The target is a CoxG family protein from Rhizobiaceae: MEIAGEYHLDSPRAQIWERLFDPEVLRVCIPGCKELTQTGETSFDAKVQLKIGPVSATFAATVEIVDIDAPVRCRIVGKGNGGIAGFAKGDCVVNLEEAGAATVLTYKANAEIGGKLAALGGRLIQATSRKLADQFFDTFSNGIVEL

The starting design is a 71-residue helical minibinder: QYILTPSERRLFLAFLARLRRKIDEAAEEGDDDEREDLLRIYRIFRRAYETGEPEDVQFALQFMADAAANQ

A model of the two together, with the target as the first chain:
Amino acid sequence: MEIAGEYHLDSPRAQIWERLFDPEVLRVCIPGCKELTQTGETSFDAKVQLKIGPVSATFAATVEIVDIDAPVRCRIVGKGNGGIAGFAKGDCVVNLEEAGAATVLTYKANAEIGGKLAALGGRLIQATSRKLADQFFDTFSNGIVEL
Amino acid sequence: QYILTPSERRLFLAFLARLRRKIDEAAEEGDDDEREDLLRIYRIFRRAYETGEPEDVQFALQFMADAAANQ
Repeated sequence: MEIAGEYHLDSPRAQIWERLFDPEVLRVCIPGCKELTQTGETSFDAKVQLKIGPVSATFAATVEIVDIDAPVRCRIVGKGNGGIAGFAKGDCVVNLEEAGAATVLTYKANAEIGGKLAALGGRLIQATSRKLADQFFDTFSNGIVEL
Repeated sequence: QYILTPSERRLFLAFLARLRRKIDEAAEEGDDDEREDLLRIYRIFRRAYETGEPEDVQFALQFMADAAANQ
């Protein structure tokens, strides 16, 4: 399942790039994030509550930022373990392009759901994945206006 | 076989009833995709209730408790 989006941000690329790696920004942007603890330079442990249609569950998750080509491109990888419910994996490639003094952020994200969660159906899972990606980047872009 | 407690049985039946109401609402509004998605979830949870398969019941209980708290 592939999801893509584009955001025009009124900040220089270097500032946008620094925020992508800021644990406080990530904690605010990750939907349903109850806890986030930095475990390395670009890695984090999280507790995330996901809503999937009429149901929800809490996952122990890891987040890693990899394939770093600063300040242009990176890959955000999330993996969640829900125990008996199964697992969830998220993968999101982010690209930043300069547009004068502003930045165009584009992303392409994929989600993989396994275990009993997959039985909820592909349409519901894809809608949830789209919503999560939209919420992350909407929150991320809204936070850029502060200085 | 997983044996439901009385409170777990009440939780199951209440959740299934709520799903049935949402399915009926989706049908009346002509939202076929939502109706089918809710029916899929309904069947999973009803089967867990009827069969008592341990992993199926544990899955359902995990999700129903969170959903009930968010009503």

The target's site joins a strand and loop bearing Pro54, Val55, Ser56 and Ala57, a nearby patch around Ile84 and Ala85, and a helical stretch from Lys116 to Leu124. Much of it is nonpolar, with positive charges at Lys116 and Arg123. All structures and binding effects here are inferred by computation, not observed. Each step makes substitutions in the working design, the best binder so far, and is compared with it.

Is predicted binding tighter or looser with tyrosine in place of Asp37, arginine in place of Gln62 and tryptophan in place of Phe63? Looser, and no reliable pose emerges. Tyrosine cannot keep Asp37's salt bridge to the target's Arg123, and tryptophan may crowd the target's Val55 and Leu117, but the effects cannot be separated.

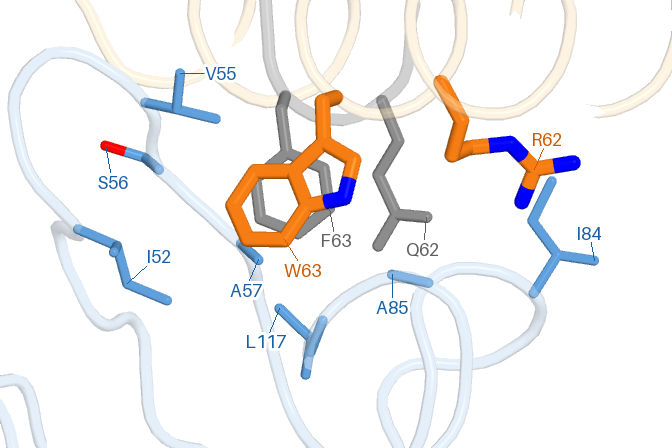
Tryptophan in place of Phe63 and arginine in place of Gln62 near the target's Val55, Ile84 and Leu117, with old side chains gray, new ones orange and target residues blue. In every panel, a dashed line is a polar contact in that particular model; the description keeps to bonds found in a majority of the models.

Should we expect worse binding with glutamine in place of Phe15, valine in place of Asp56 and tyrosine in place of Phe63? Yes, worse, with the pose uncertain. Both phenylalanines rest on the target's Val55, where added polarity may be unwelcome, and valine gives up Asp56's salt bridge to the target's Lys116.

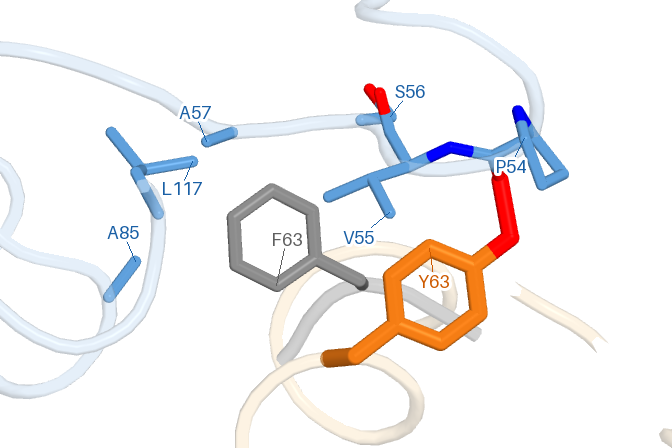
Tyrosine in place of Phe63, beside the target's Val55, Ala57 and Leu117.

Is affinity likely to rise or fall with leucine in place of Gln58? Likely neither. The glutamine only grazes the target's Ile84, so little may be at stake, though the variant has no dependable pose to inspect.

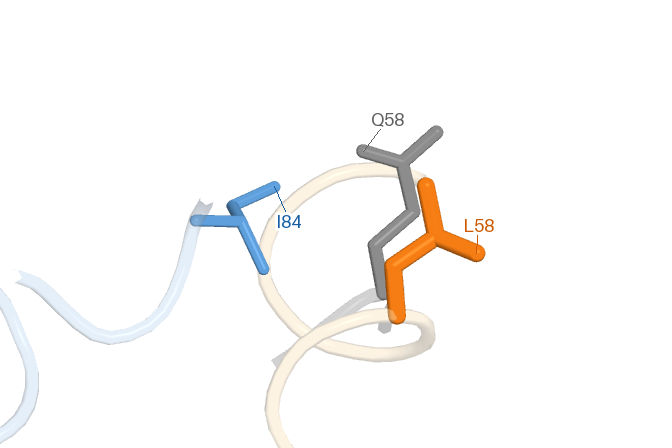
Leucine in place of Gln58, beside the target's Ile84.

Does leucine in place of each of Gln62, Phe63 and Asp66 make a better predicted binder? No, a worse one, without a trustworthy pose. Phe63 sits on the target's nonpolar patch, while Gln62 and Asp66 skim its Ser56, Ala57 and Thr58. That partly polar edge may suit leucine poorly, but no single substitution can be blamed.

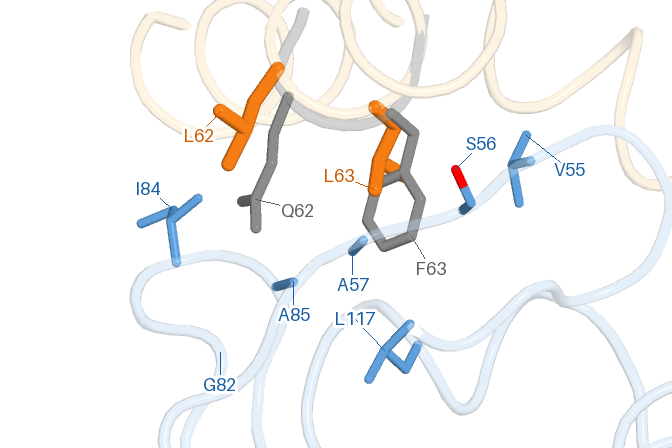
Leucines in place of Phe63 and Gln62, laid onto the earlier pose near the target's Val55, Ala57 and Ile84.

Does arginine in place of Ala65 tighten or loosen modelled binding? Neither, really. This third-helix alanine has no lasting contact with the target, which may explain the indifference, although the variant's pose is unresolved.

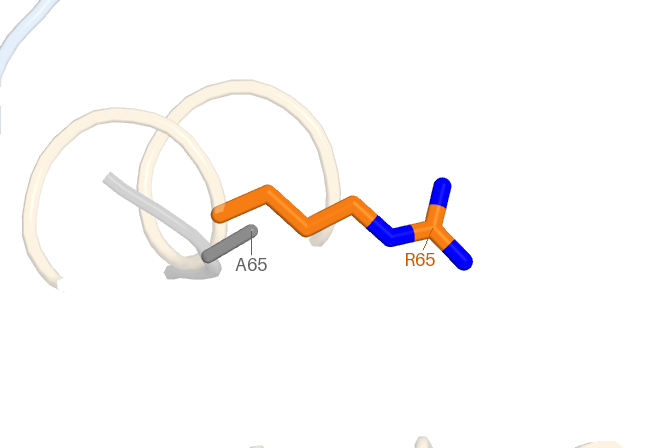
Arginine in place of Ala65, with no target residue close enough to draw.

Should the variant with valine in place of Ile41, leucine in place of Phe63 and aspartate in place of Asn70 be expected to bind worse? No, far better, and it becomes the working design. Val41 still touches the target's Pro54. Leu63 keeps the target's Val55 and Leu117 while covering less than the aromatic ring, so it may fit more easily. Asp70, like the asparagine, only brushes the target's Gln49, Lys51 and Ser56, though its charge could complement the lysine.

Elsewhere, the binder's Asp37 gains packing against the target's Arg123 and Leu124, and the binder's Ile44 against the target's Leu120. Leu63 also appeared in an earlier losing variant, so its companions evidently matter.

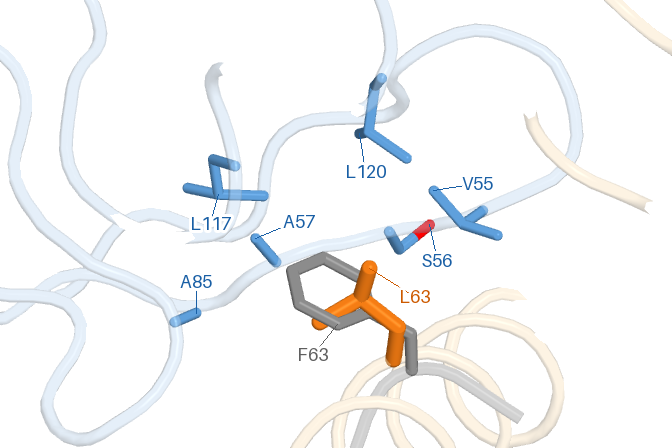
Leucine in place of Phe63, among the target's Val55, Ala57, Leu117 and Leu120.

Is the binder likely to gain or lose affinity with glutamate in place of Leu38, leucine in place of Ala67 and alanine in place of Asp70? Likely to lose a great deal, and its placement is uncertain. Glutamate brings charge to a nonpolar contact with the target's Pro54, leucine may overfill Ala67's space against the target's Val55, and the acid at position 70 disappears.

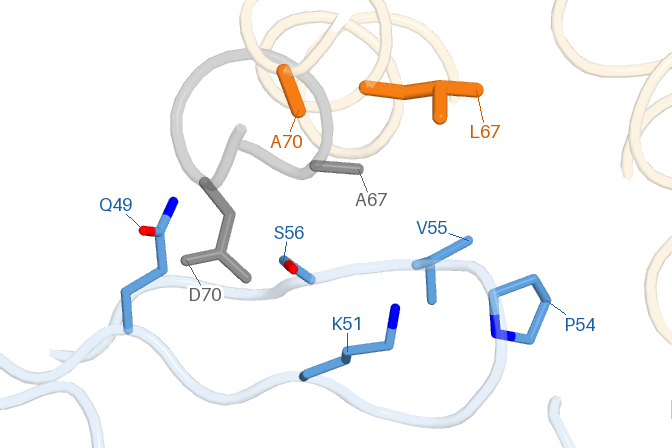
Leucine in place of Ala67 and alanine in place of Asp70, laid onto the earlier pose near the target's Gln49, Lys51 and Val55.

Do tyrosine in place of Phe15, glutamate in place of Asp33 and phenylalanine in place of Arg40 improve the binder? No, it is predicted to be far worse, with no convincing pose. Asp33 holds the target's Arg123 by a salt bridge and a backbone hydrogen bond, an arrangement a longer acid might disturb. The other substitutions alter packing on the target's Val55 and Leu120, and could equally be responsible.

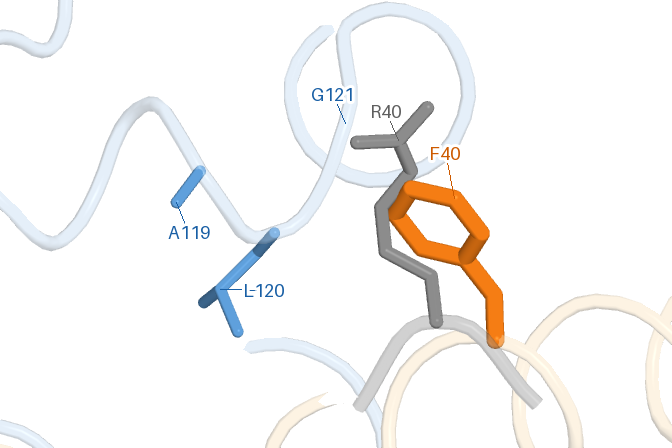
Phenylalanine in place of Arg40, beside the target's Ala119, Leu120 and Gly121.

Tighter or looser in the model, with tryptophan in place of Leu38, tyrosine in place of Phe45 and isoleucine in place of Ala67? Much looser, and the pose is in doubt. All three enlarge side chains that already touch the target's Pro54 or Val55, so crowding is a plausible cause.

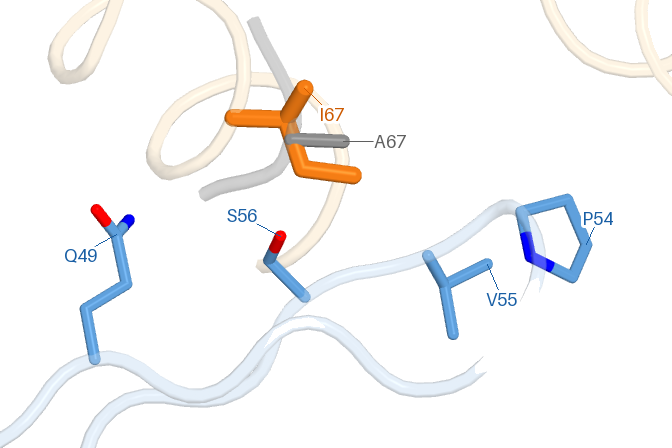
Isoleucine in place of Ala67, laid onto the earlier pose near the target's Pro54, Val55 and Ser56.

Would leucine in place of Gln58 be expected to weaken the present working design? No, it should bind about the same. The leucine packs against the target's Ile84, which glutamine hardly reaches, but the extra contact brings no clear benefit and Gln58 stays.

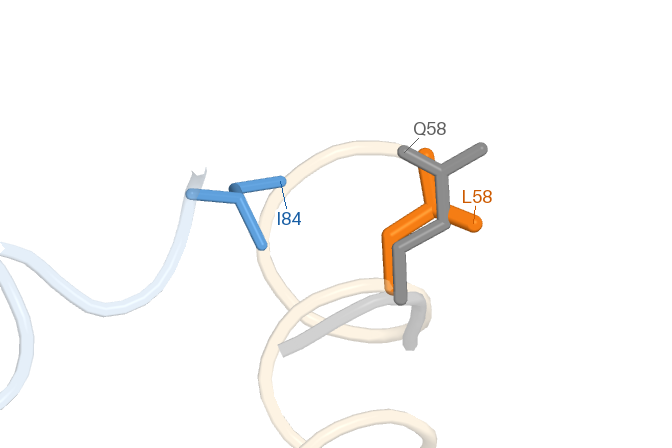
Leucine in place of Gln58, next to the target's Ile84.

Is affinity likely to rise or fall with isoleucine back in place of Val41? It probably holds, and valine stays. Either residue meets the target's Pro54. The binder's Phe15 gains contact with that proline, while its Asp37 and Ile44 lose their recently added packing. The earlier large gain therefore seems to owe more to Leu63, Asp70 or both than to valine.

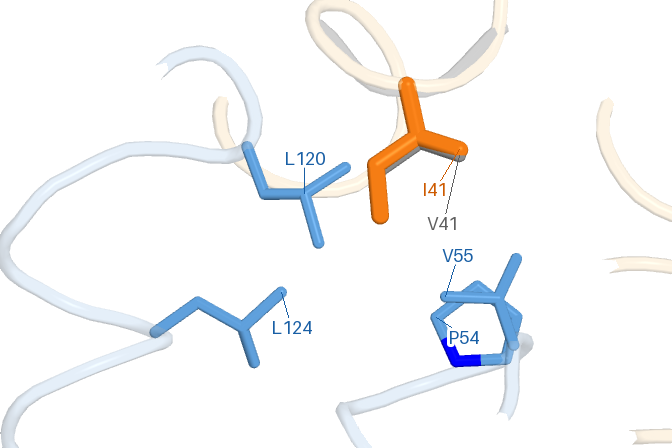
Isoleucine in place of Val41, among the target's Pro54, Val55, Leu120 and Leu124.

Does threonine in place of Ala67 make a better predicted binder? Yes, and the substitution is carried forward. Threonine keeps the packing on the target's Val55 and adds a hydrogen bond to the backbone of its Ser56. A small side chain with a hydroxyl seems well suited to this strand. The binder's Val41, Gln62 and Asp66 also gain packing on the target's Leu120, Ile84 and Ala57 respectively, while Leu63 loses the target's Leu117.

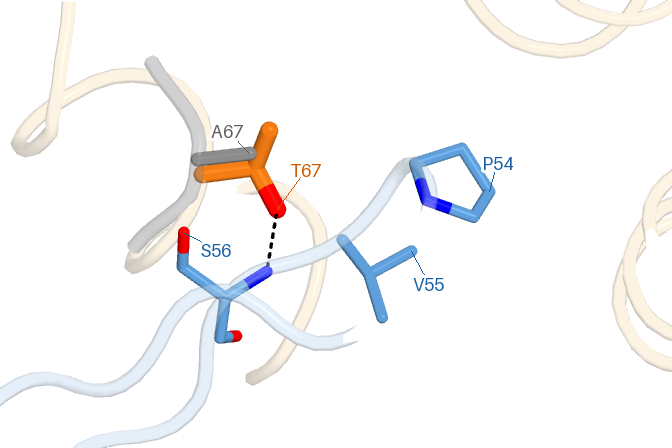
Threonine in place of Ala67, beside the target's Pro54, Val55 and Ser56.

Is computed binding tighter or looser with glutamate in place of Leu63? Looser. Glutamate still lies against the target's Val55 and Ala57, but burying a charge there is probably costly. The binder's Phe15 and Thr67 also slip off Val55, and its Gln62 leaves the target's Ile84.

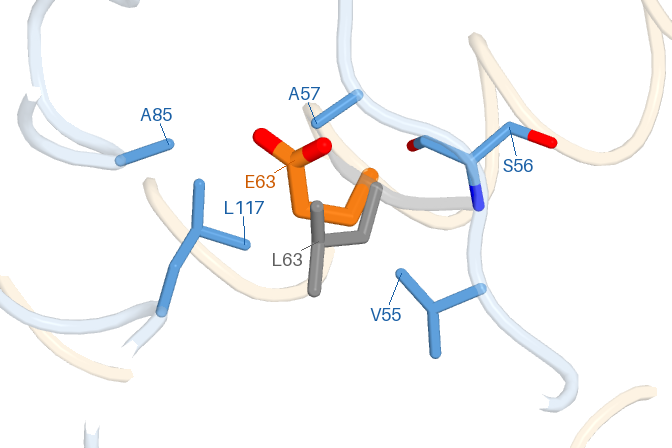
Glutamate in place of Leu63, among the target's Val55, Ala57 and Leu117.

Should we expect worse binding with alanine in place of Asp33, methionine in place of Gln62 and valine in place of Asp66? Yes, far worse, with no credible pose. The new side chains cannot reproduce Asp33's salt bridge to the target's Arg123, Gln62's hydrogen bond to the backbone of the target's Gly82, or Asp66's bonds to the target's Thr58.

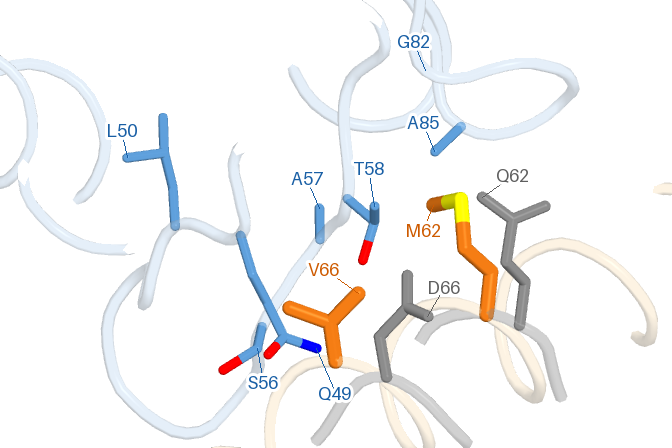
Valine in place of Asp66 and methionine in place of Gln62, laid onto the earlier pose near the target's Ala57, Thr58 and Gly82.

Is affinity likely to be gained or lost with alanine in place of Asp66? Likely neither, so aspartate stays. Alanine drops the hydrogen bonds to the target's Thr58, but keeps a backbone bond with its Gln49 and packs on its Ser56 and Ala57. The Thr58 bonds appear dispensable, so the previous loss more likely involves position 33, position 62 or valine's branched shape.

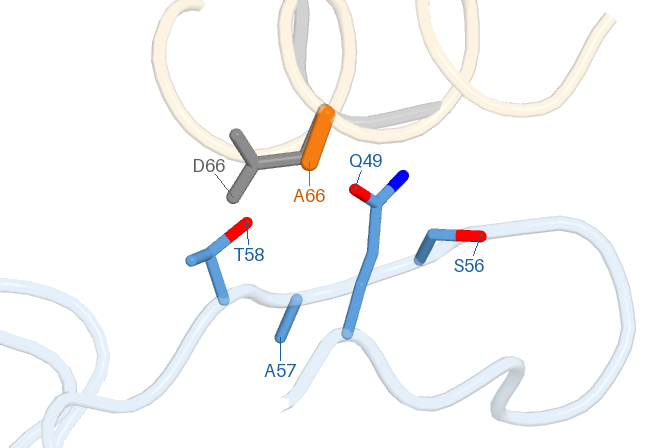
Alanine in place of Asp66, beside the target's Gln49, Ser56, Ala57 and Thr58.

Does valine in place of Thr67 improve predicted binding? No, it worsens it. Valine has nearly the same shape and packs on the target's Val55 and Ser56, but cannot bond to the Ser56 backbone, which points to the hydroxyl as threonine's advantage. The binder's Asp70 also loses a hydrogen bond to Ser56, and its Val41 and Gln62 lose their packing on the target's Leu120 and Ile84.

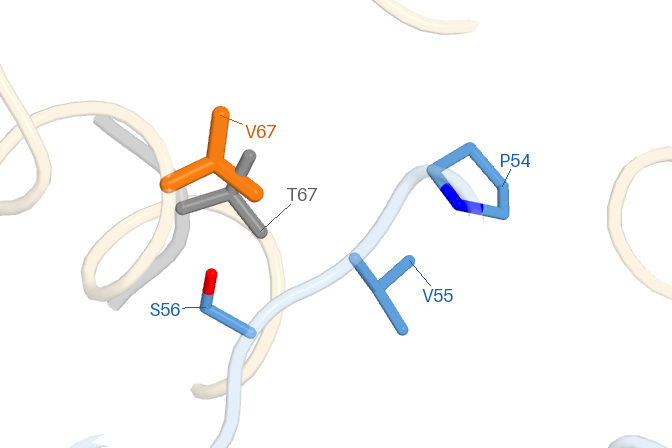
Valine in place of Thr67, beside the target's Pro54, Val55 and Ser56.

Tighter or looser predicted binding with glutamine in place of Phe15, asparagine in place of Phe59 and glutamate in place of Asp66? Far looser, and the pose is unreliable. Phe15 covers the target's Val55, and Phe59 its Ala85, Lys116 and Leu117. Trading both rings for amides probably sacrifices nonpolar packing, though the longer acid may contribute.

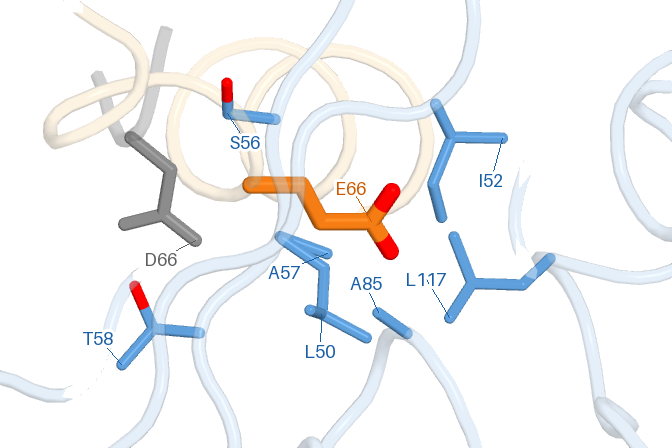
Glutamate in place of Asp66, laid onto the earlier pose near the target's Ser56, Ala57 and Thr58.

The best design overall carries Val41, Leu63, Thr67 and Asp70. It has a confidently modelled interface and is predicted to bind far better than the starting design: QYILTPSERRLFLAFLARLRRKIDEAAEEGDDDEREDLLRVYRIFRRAYETGEPEDVQFALQLMADTAADQ

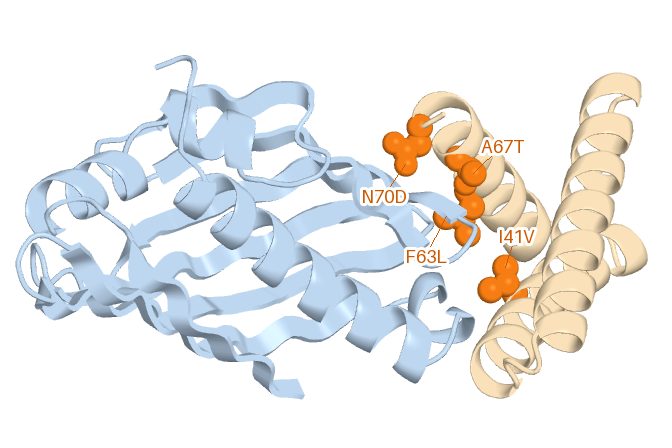
The final complex, with the target pale blue, the binder pale orange and side chains that differ from the start as orange spheres.

The predictions favor a close nonpolar fit around the target's Pro54 and Val55, supplied by the binder's Phe15, Leu19, Leu38, Val41, Phe45 and Leu63, with Phe59 and Ile44 covering the target's neighboring helix. The clearest evidence from single substitutions supports leucine over a charged residue at binder position 63, and threonine at 67, where a hydroxyl reaches the target's Ser56 backbone.

Around this core, the favored design sets Asp33, Glu36 and Asp37 against the target's Arg123, Glu55 and Asp56 against its Lys116, and Asp70 by its Ser56, though none of these acids is tested alone. Binder positions 41, 58, 65 and 66 tolerate the single substitutions tried. The predictions discourage charge on the nonpolar patch and, less certainly because those substitutions come in groups, extra bulk beside the target's Pro54 and Val55 or the loss of its salt bridges.